# Minibinder substitutions against Helicobacter single-stranded DNA-binding protein

Target, Helicobacter single-stranded DNA-binding protein: MNKVILIGNLTKEVEIRQLTSGSIVGNMSLAVNRHFVRTDGTKDSEVCYIDLAVYGKSAELCKQWLVKGSKVCVEGRLVYQQWQTQSGEKRSKHVVSVEKVEFLGSPNANNGNAEENNTKVVNPQVETQIDFGFSDEIPF

Starting binder: SFREEAEEDFLILTFMLAGGSPEARREAKKLIFAIVKNPRRLRIFGKWLRRNRKNIAERVMRAIMRIYREVRAELAQ

Predicted starting complex, target first:
């Protein structure tokens, strides 16, 4: 099971990247607060920062409707990738791949076209199990 | 540079397919179309995949190859 559900506030404006292919990526960063009581009864809090990626039309909607400080509920999958740069450096990143976003509020209650409606629901349908033979070789 | 820009796209592609949502797959297919249509990008893609073969999950590699085959079939029409 790989499911991530987070409620938090955007730490910055949604960053849209439109690739030359026409593909659209929205990068976001979320601050998630955890409030708790220590064993001595003292109240305390922690913050977790996490990067989010949203794609296609959902990315456009997030850019249109969200600003720094907007409160959202996101549902998605945790993705971890490693790669090697051309210079040989090893890099890695964790990102939440967003499947669903619910807009919970904005520090600016009227930011133009902001509405309290559920954004596009991305149904994570099970992919077809047609799995023809996979070669170890890359054909290009 | 052209290579650096192309390799950033390849990394984004792996994140799209690792998440695996239908929307992410549509965006990934657009990107693979663009790669296949550009012989220089396709060659760089092959080298990049080989360099990162051990870092790319098997499911992601299978998704790339399946979409590649779909794109090739569509372009052959």
């Amino acid at each position: 099971m790989n499911k991530v559900i987070l409620i938090g506030n955007l730490t910055k404006e949604v960053e849209i990247r439109q690739l030359t292919s026409g593909s659209i990526v929205g990068n976001m960063s979320l601050a998630v607060n955890r409030h708790f009581v220590r064993t001595d009864g003292t109240k305390d809090s922690e913050v977790c920062y996490i990067d989010l990626a949203v794609y296609g039309k959902s990315a456009e909607l997030c850019k249109q409707w969200l600003v720094k400080g907007s409160k959202v509920c996101v549902e998605g999958r945790l993705v971890y990738q490693q790669w090697q740069t051309q210079s040989g450096e090893k890099r890695s990143k964790h990102v939440v791949s967003v499947e669903k976003v619910e807009f919970l509020g904005s520090p600016n209650a009227n930011n133009g076209n902001a509405e309290e409606n559920n954004t596009k629901v991305v149904n994570p349908q099970v992919e077809t199990q047609i799995d023809f033979g996979f070669s170890d070789e890359i054909p290009f | 540079s052209f290579r650096e820009e192309a390799e950033e796209d390849f990394l984004i592609l792996t994140f799209m397919l690792a998440g695996g949502s239908p929307e992410a797959r549509r965006e990934a297919k657009k990107l693979i179309f663009a790669i296949v249509k550009n012989p220089r990008r396709l060659r760089i893609f092959g080298k990049w995949l080989r360099r990162n073969r051990k870092n790319i999950a098997e499911r992601v590699m299978r998704a790339i190859m399946r979409i590649y085959r779909e794109v090739r079939a569509e372009l052959a029409q």

All structures and binding effects described here are computed predictions, not measurements.

1. A24→W/E27→R/F45→M is predicted to impair binding severely, so the starting binder remains the parent. There, A24 sits against target Y55, E27 hydrogen-bonds to target S23 and I24, and F45 rests on target F140. The variant cannot be placed reliably. Crowding by tryptophan is plausible, but no single substitution can be blamed.

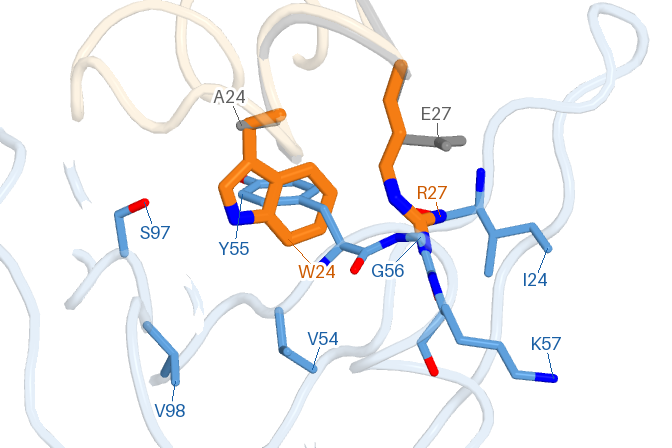
E27→R and A24→W overlaid on the parent's pose near target I24, Y55 and G56, with old side chains gray, new ones orange and target residues blue. These views use one predicted model apiece and draw its polar contacts as dashes; some don't hold up in repeat predictions, and the text doesn't count them.

2. With M16→F/E23→V/E27→Q, the modelled interaction gets much weaker. All three original side chains touch target Y55, and E23 also hydrogen-bonds to target K57 and S58 and pairs with target K120. Valine cannot supply those polar bonds, which may contribute, although the variant's placement is too uncertain to tell.

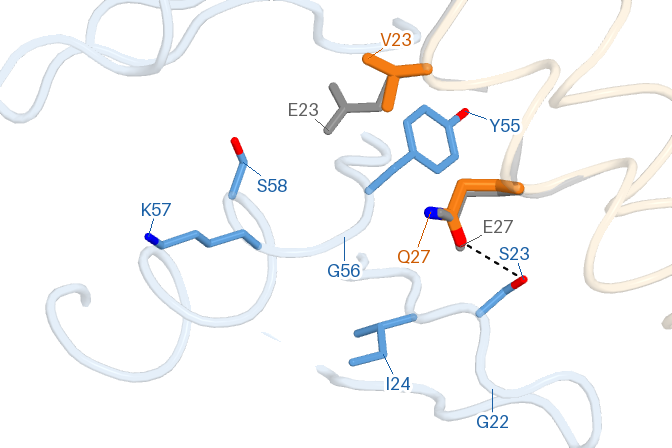
E23→V and E27→Q near target S23, Y55, K57 and S58.

3. K30→R is predicted to be deleterious. The lysine, in binder helix 2, only grazes target residues 21–23, whereas arginine settles against target G22. The binder shifts, gaining a hydrogen bond from D9 to target T20 while L42, F45 and L49 lose contacts with target I138 or F140. Which change matters is unclear.

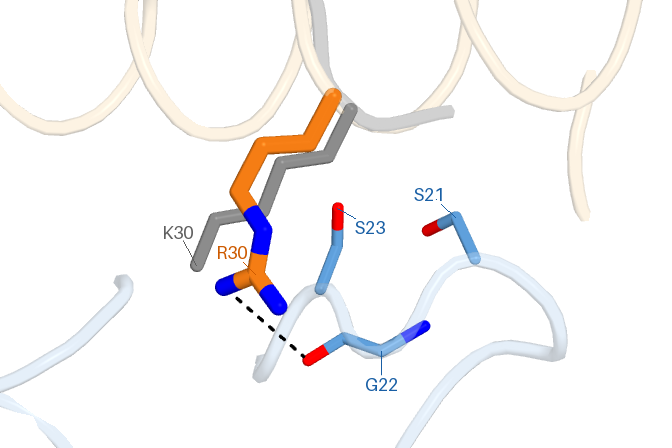
K30→R beside target S21, G22 and S23.

4. D9→R/K30→R is predicted to be highly damaging, more so than K30→R alone. In the parent, D9 in helix 1 forms a salt bridge with target R17. No dependable arrangement emerges for the variant, but repulsion between the new R9 and target R17 could explain the extra penalty.

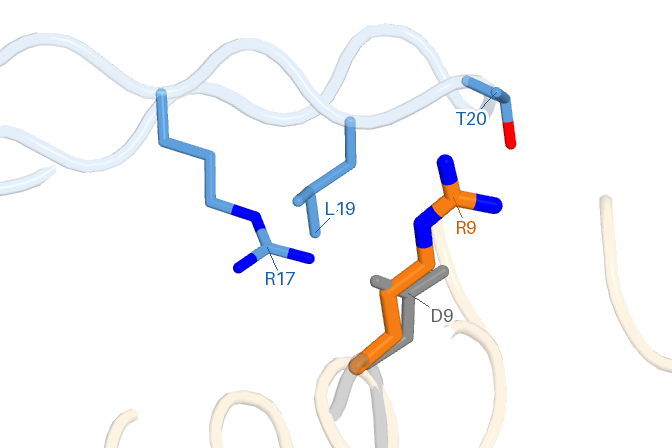
D9→R overlaid on the parent's pose near target R17, L19 and T20.

5. A18→K/N52→V greatly weakens the modelled interaction. A18 lies against target V79, while N52 in helix 3 touches target W83 and hydrogen-bonds to the backbone of target Q84. The variant has no reliable pose, but a charge beside a hydrophobic residue and the loss of a bonding amide could both be costly.

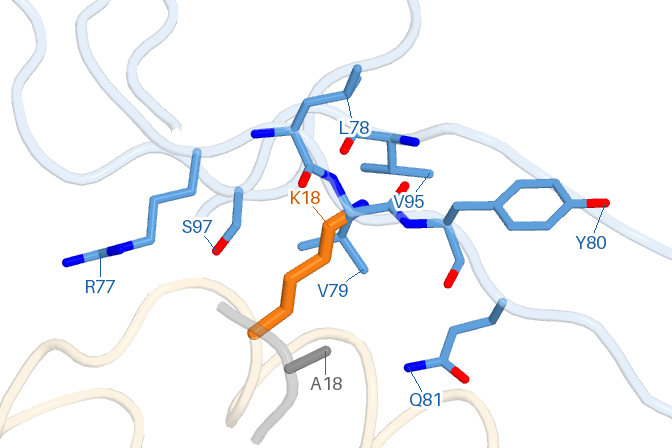
A18→K overlaid on the parent's pose near target R77, V79 and Q81.

6. D9→E is predicted to improve binding, and this variant becomes the parent. Glutamate gives up the salt bridge to target R17, keeps contact with target L19 and hydrogen-bonds to both the backbone and side chain of target T20. Its extra methylene probably provides the reach. Binder G19 also gains a backbone bond to target R77. The same helix 3 contacts disappear as in variant 3, so their loss need not be harmful.

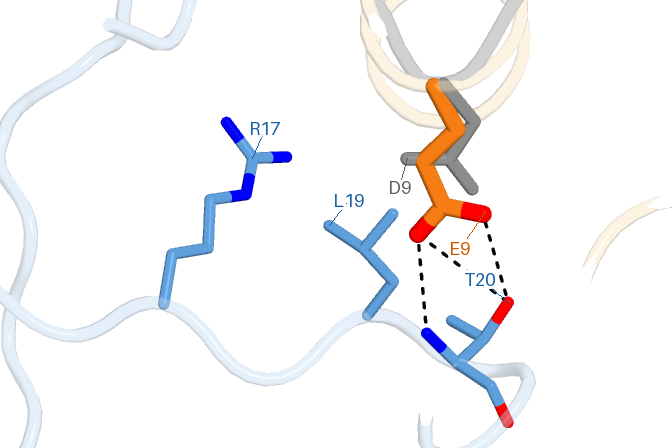
D9→E beside target R17, L19 and T20.

7. T14→S/E23→Q is predicted to be neutral and is not kept. Serine hydrogen-bonds to target Q81, which threonine only brushes. As the binder shifts, Q23 keeps a bond to the target S58 side chain but trades backbone bonds at target K57 and S58 for one at Y55. The gains and losses may cancel.

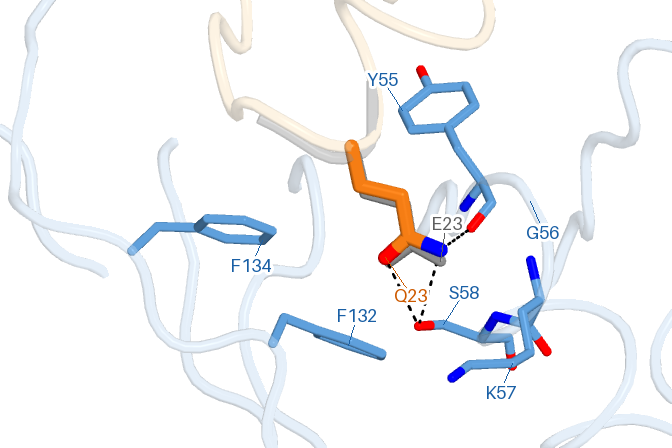
E23→Q near target Y55, K57, S58 and F134.

8. The modelled interaction gets weaker with E9→D/F15→I. In a shifted pose, aspartate recovers the salt bridge to target R17 but loses the bond to the target T20 backbone. Isoleucine retains target V79, Q81 and V95 while losing W83 and K93. Undoing the favorable glutamate is a likely cause, though isoleucine may contribute.

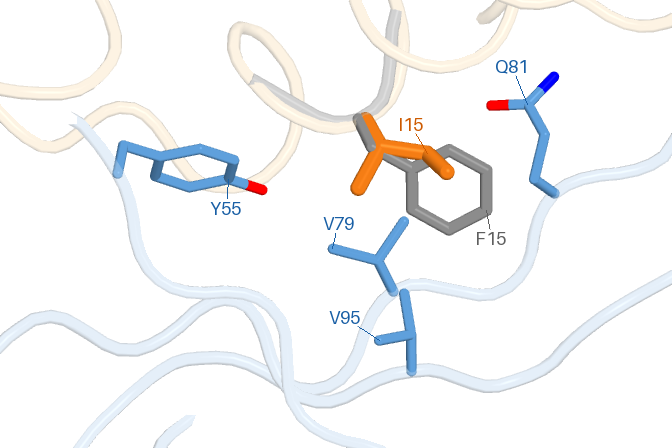
F15→I near target V79, Q81 and V95, with the parent overlaid on the new pose.

9. R41→M is predicted to be tolerated, with no gain, and the parent stays. Arginine rests against target T20, which methionine hardly reaches. Binder L42, F45 and L49 regain their contacts with target I138 or F140, while L31 leaves target L19, apparently an even exchange.

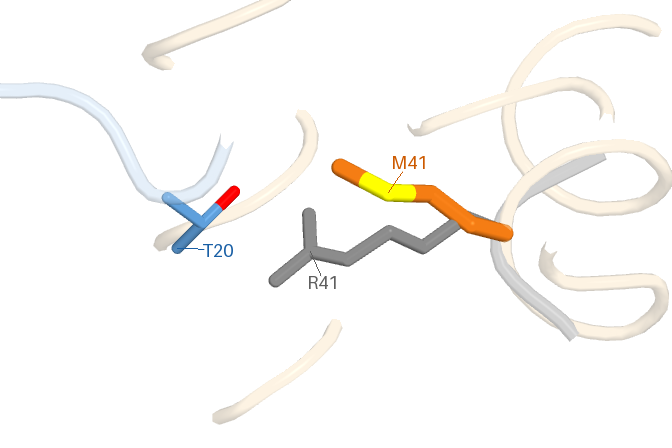
R41→M beside target T20, with the parent overlaid on the new pose.

10. R3→E/F15→L is predicted to be beneficial, and both substitutions are carried forward. Binder position 3 touches target Q86 with either charge. L15 keeps target V79, Q81 and V95 but drops W83 and K93. Binder L11 gains packing and a backbone bond with target Q81, and binder S21 meets target E99. Leucine may let helix 1 sit better on the target's strands, but its effect is not isolated, and isoleucine touches the same three residues in variant 8.

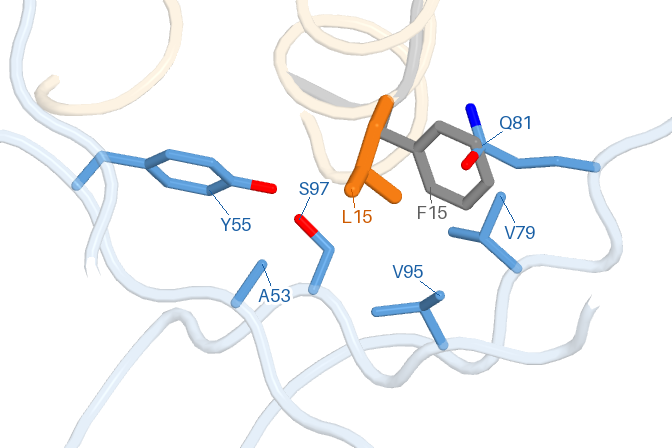
F15→L near target V79, Q81 and V95, with the parent overlaid on the new pose.

11. L42→I/N52→L is predicted to be strongly deleterious. I42 still touches target F140, but L52 loses the asparagine's packing on target W83 and its bond to the target Q84 backbone. Binder E9 also loses contacts with target L19 and T20. Together with variant 5, this suggests that position 52 needs a hydrogen-bonding side chain, although neither variant changes it alone.

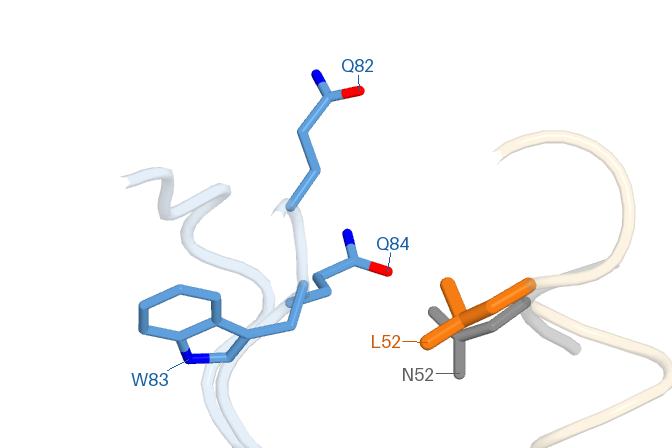
N52→L near target Q82, W83 and Q84.

12. E7→K/P22→F makes the modelled interaction far weaker. E7 hydrogen-bonds to target Q86, whereas lysine finds no lasting partner. P22 has no stable contact, and phenylalanine only skims target V121, V122 and Q125. Binder E3 and R51 also lose contacts with target Q86 and Q84 respectively, so a looser hold on that segment may be responsible.

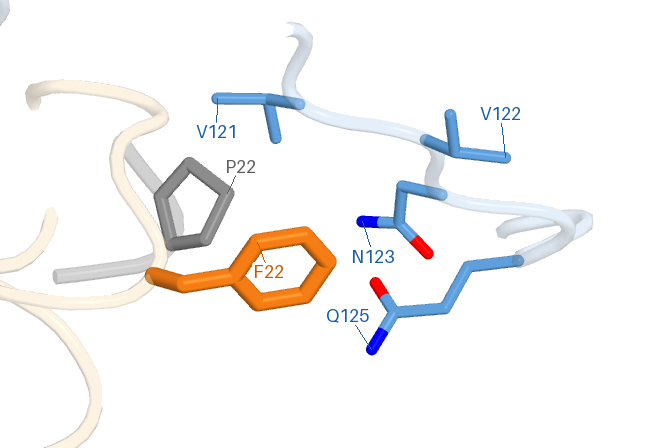
P22→F near target V121, V122 and Q125.

13. E8→D leaves predicted binding about the same and is not adopted. Both acids form a salt bridge with target R17, suggesting that charge matters more than length here, in contrast to binder position 9.

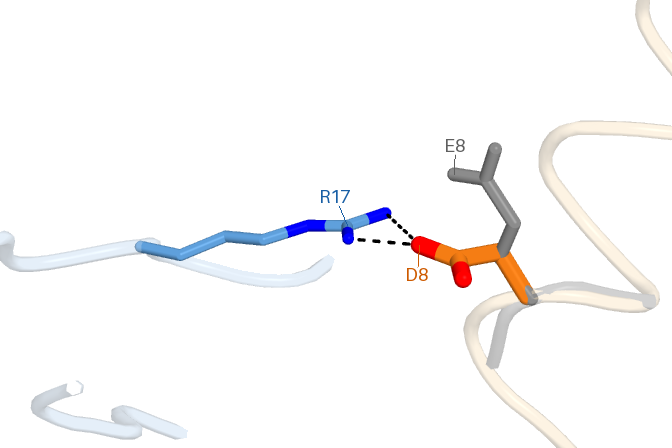
E8→D beside target R17.

14. L11→F/P22→E is predicted to impair binding sharply. Phenylalanine still lies against target Q81 and W83, but the backbone bond to Q81 is gone, and binder E3 and E7 leave target Q86. Position 22 has no persistent contact before or after. The larger ring may displace helix 1, or losing proline may disturb the start of helix 2, a change shared with variant 12.

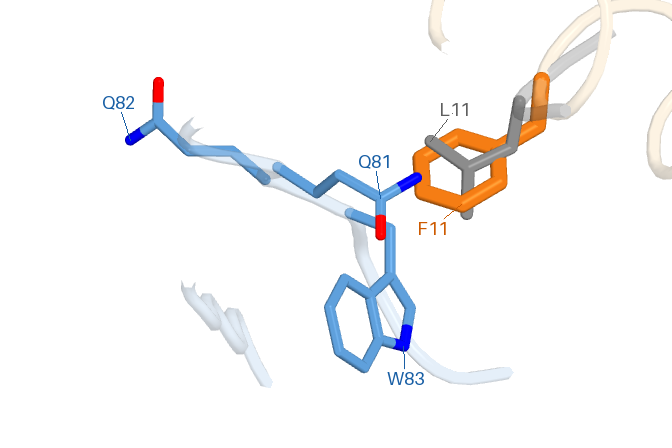
L11→F beside target Q81, Q82 and W83.

15. With L11→P/E27→D/A57→G, the modelled interaction gets stronger, and this variant becomes the parent. P11 keeps the backbone bond to target Q81 and the contact with target W83, which binder W48 now also touches, perhaps because proline leaves more room. D27 hydrogen-bonds to target S23 through its side chain, giving up target I24 and G56. Binder loop position 57 stays off the interface. Several other contacts lapse, and proline usually strains a helix, so the gain is only partly explained and cannot be assigned to one substitution.

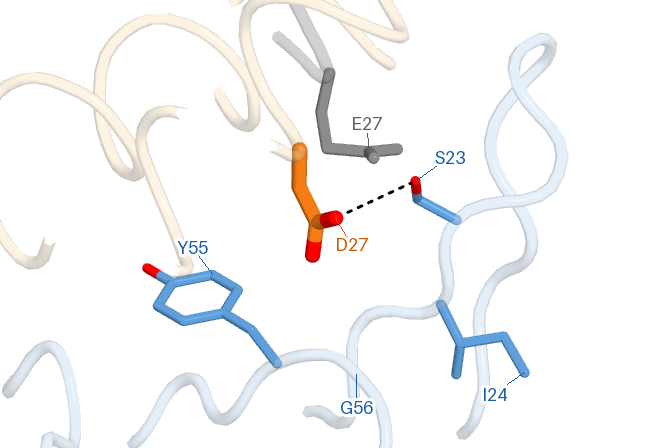
E27→D near target S23, I24 and G56.

16. L15→K/D27→G/K30→R is predicted to be very damaging. K15 loses the leucine's contact with target V79 and brings a positive charge close to target K93, probably a poor match for this largely hydrophobic patch. G27 keeps only a backbone bond to target S23. R30 again meets target G22, as in the unfavorable variant 3, so all three may contribute.

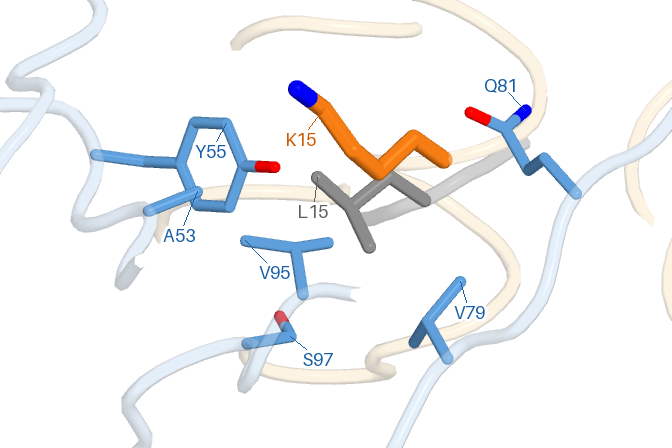
L15→K near target V79, Q81 and V95.

17. Predicted binding falls steeply with A18→K/R50→L/R51→Q. K18 still touches target V79 and adds a bond to the target Y80 backbone. L50 stays on target I138 but loses the arginine's bond to the target F140 backbone. Q51 exchanges a backbone bond at target Q84 and packing along Q84–Q86 for a bond to the target T85 backbone. Losing the arginines may be the cost, although A18→K also appears in the unfavorable variant 5.

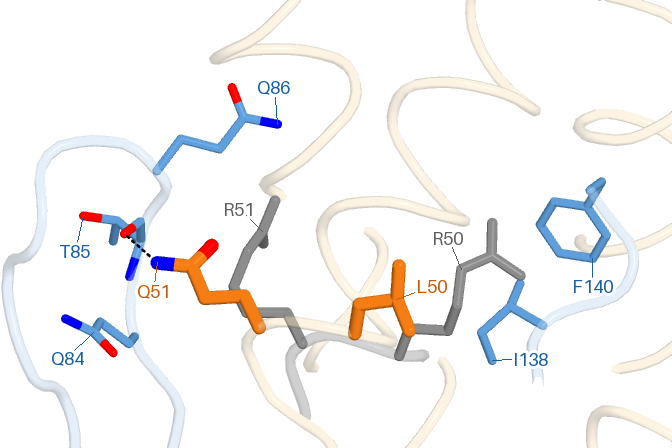
R51→Q and R50→L near target Q84, T85, I138 and F140.

The best design overall is variant 15, which carries R3→E/D9→E/L11→P/F15→L/E27→D/A57→G and is predicted to bind far better than the starting binder, with a confidently modelled interface.

Final binder: SFEEEAEEEFPILTLMLAGGSPEARRDAKKLIFAIVKNPRRLRIFGKWLRRNRKNIGERVMRAIMRIYREVRAELAQ

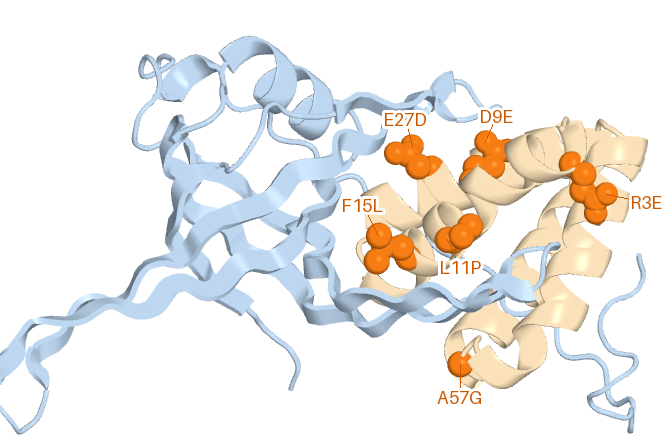
The final complex, with the target pale blue, the binder pale orange and side chains that differ from the start as orange spheres.

In binder helix 1, the predictions favor either acid at position 8 for target R17, and glutamate at 9 for target T20, the only gain traced to a single substitution. The favored combinations have proline at 11 against target W83, leucine at 15 on target V79 and V95, and alanine at 18 on target V79. Nonpolar M16 and A24 cover target Y55, and aspartate at 27 bonds to target S23.

In helix 3, they favor keeping R50, R51 and N52, whose polar side chains bond to the target backbone at F140 and Q84. Hydrophobic binder residues L42, F45, L49, M65 and Y68 surround target I138–F140, although some of these contacts come and go without tracking the outcome. The predictions argue against arginine at binder position 30. Less certainly, because the evidence comes from combined substitutions, they also disfavor positive charges at 9, 15 and 18, hydrophobic side chains at 50 and 52, large rings at 11 and 24, and the loss of proline at 22.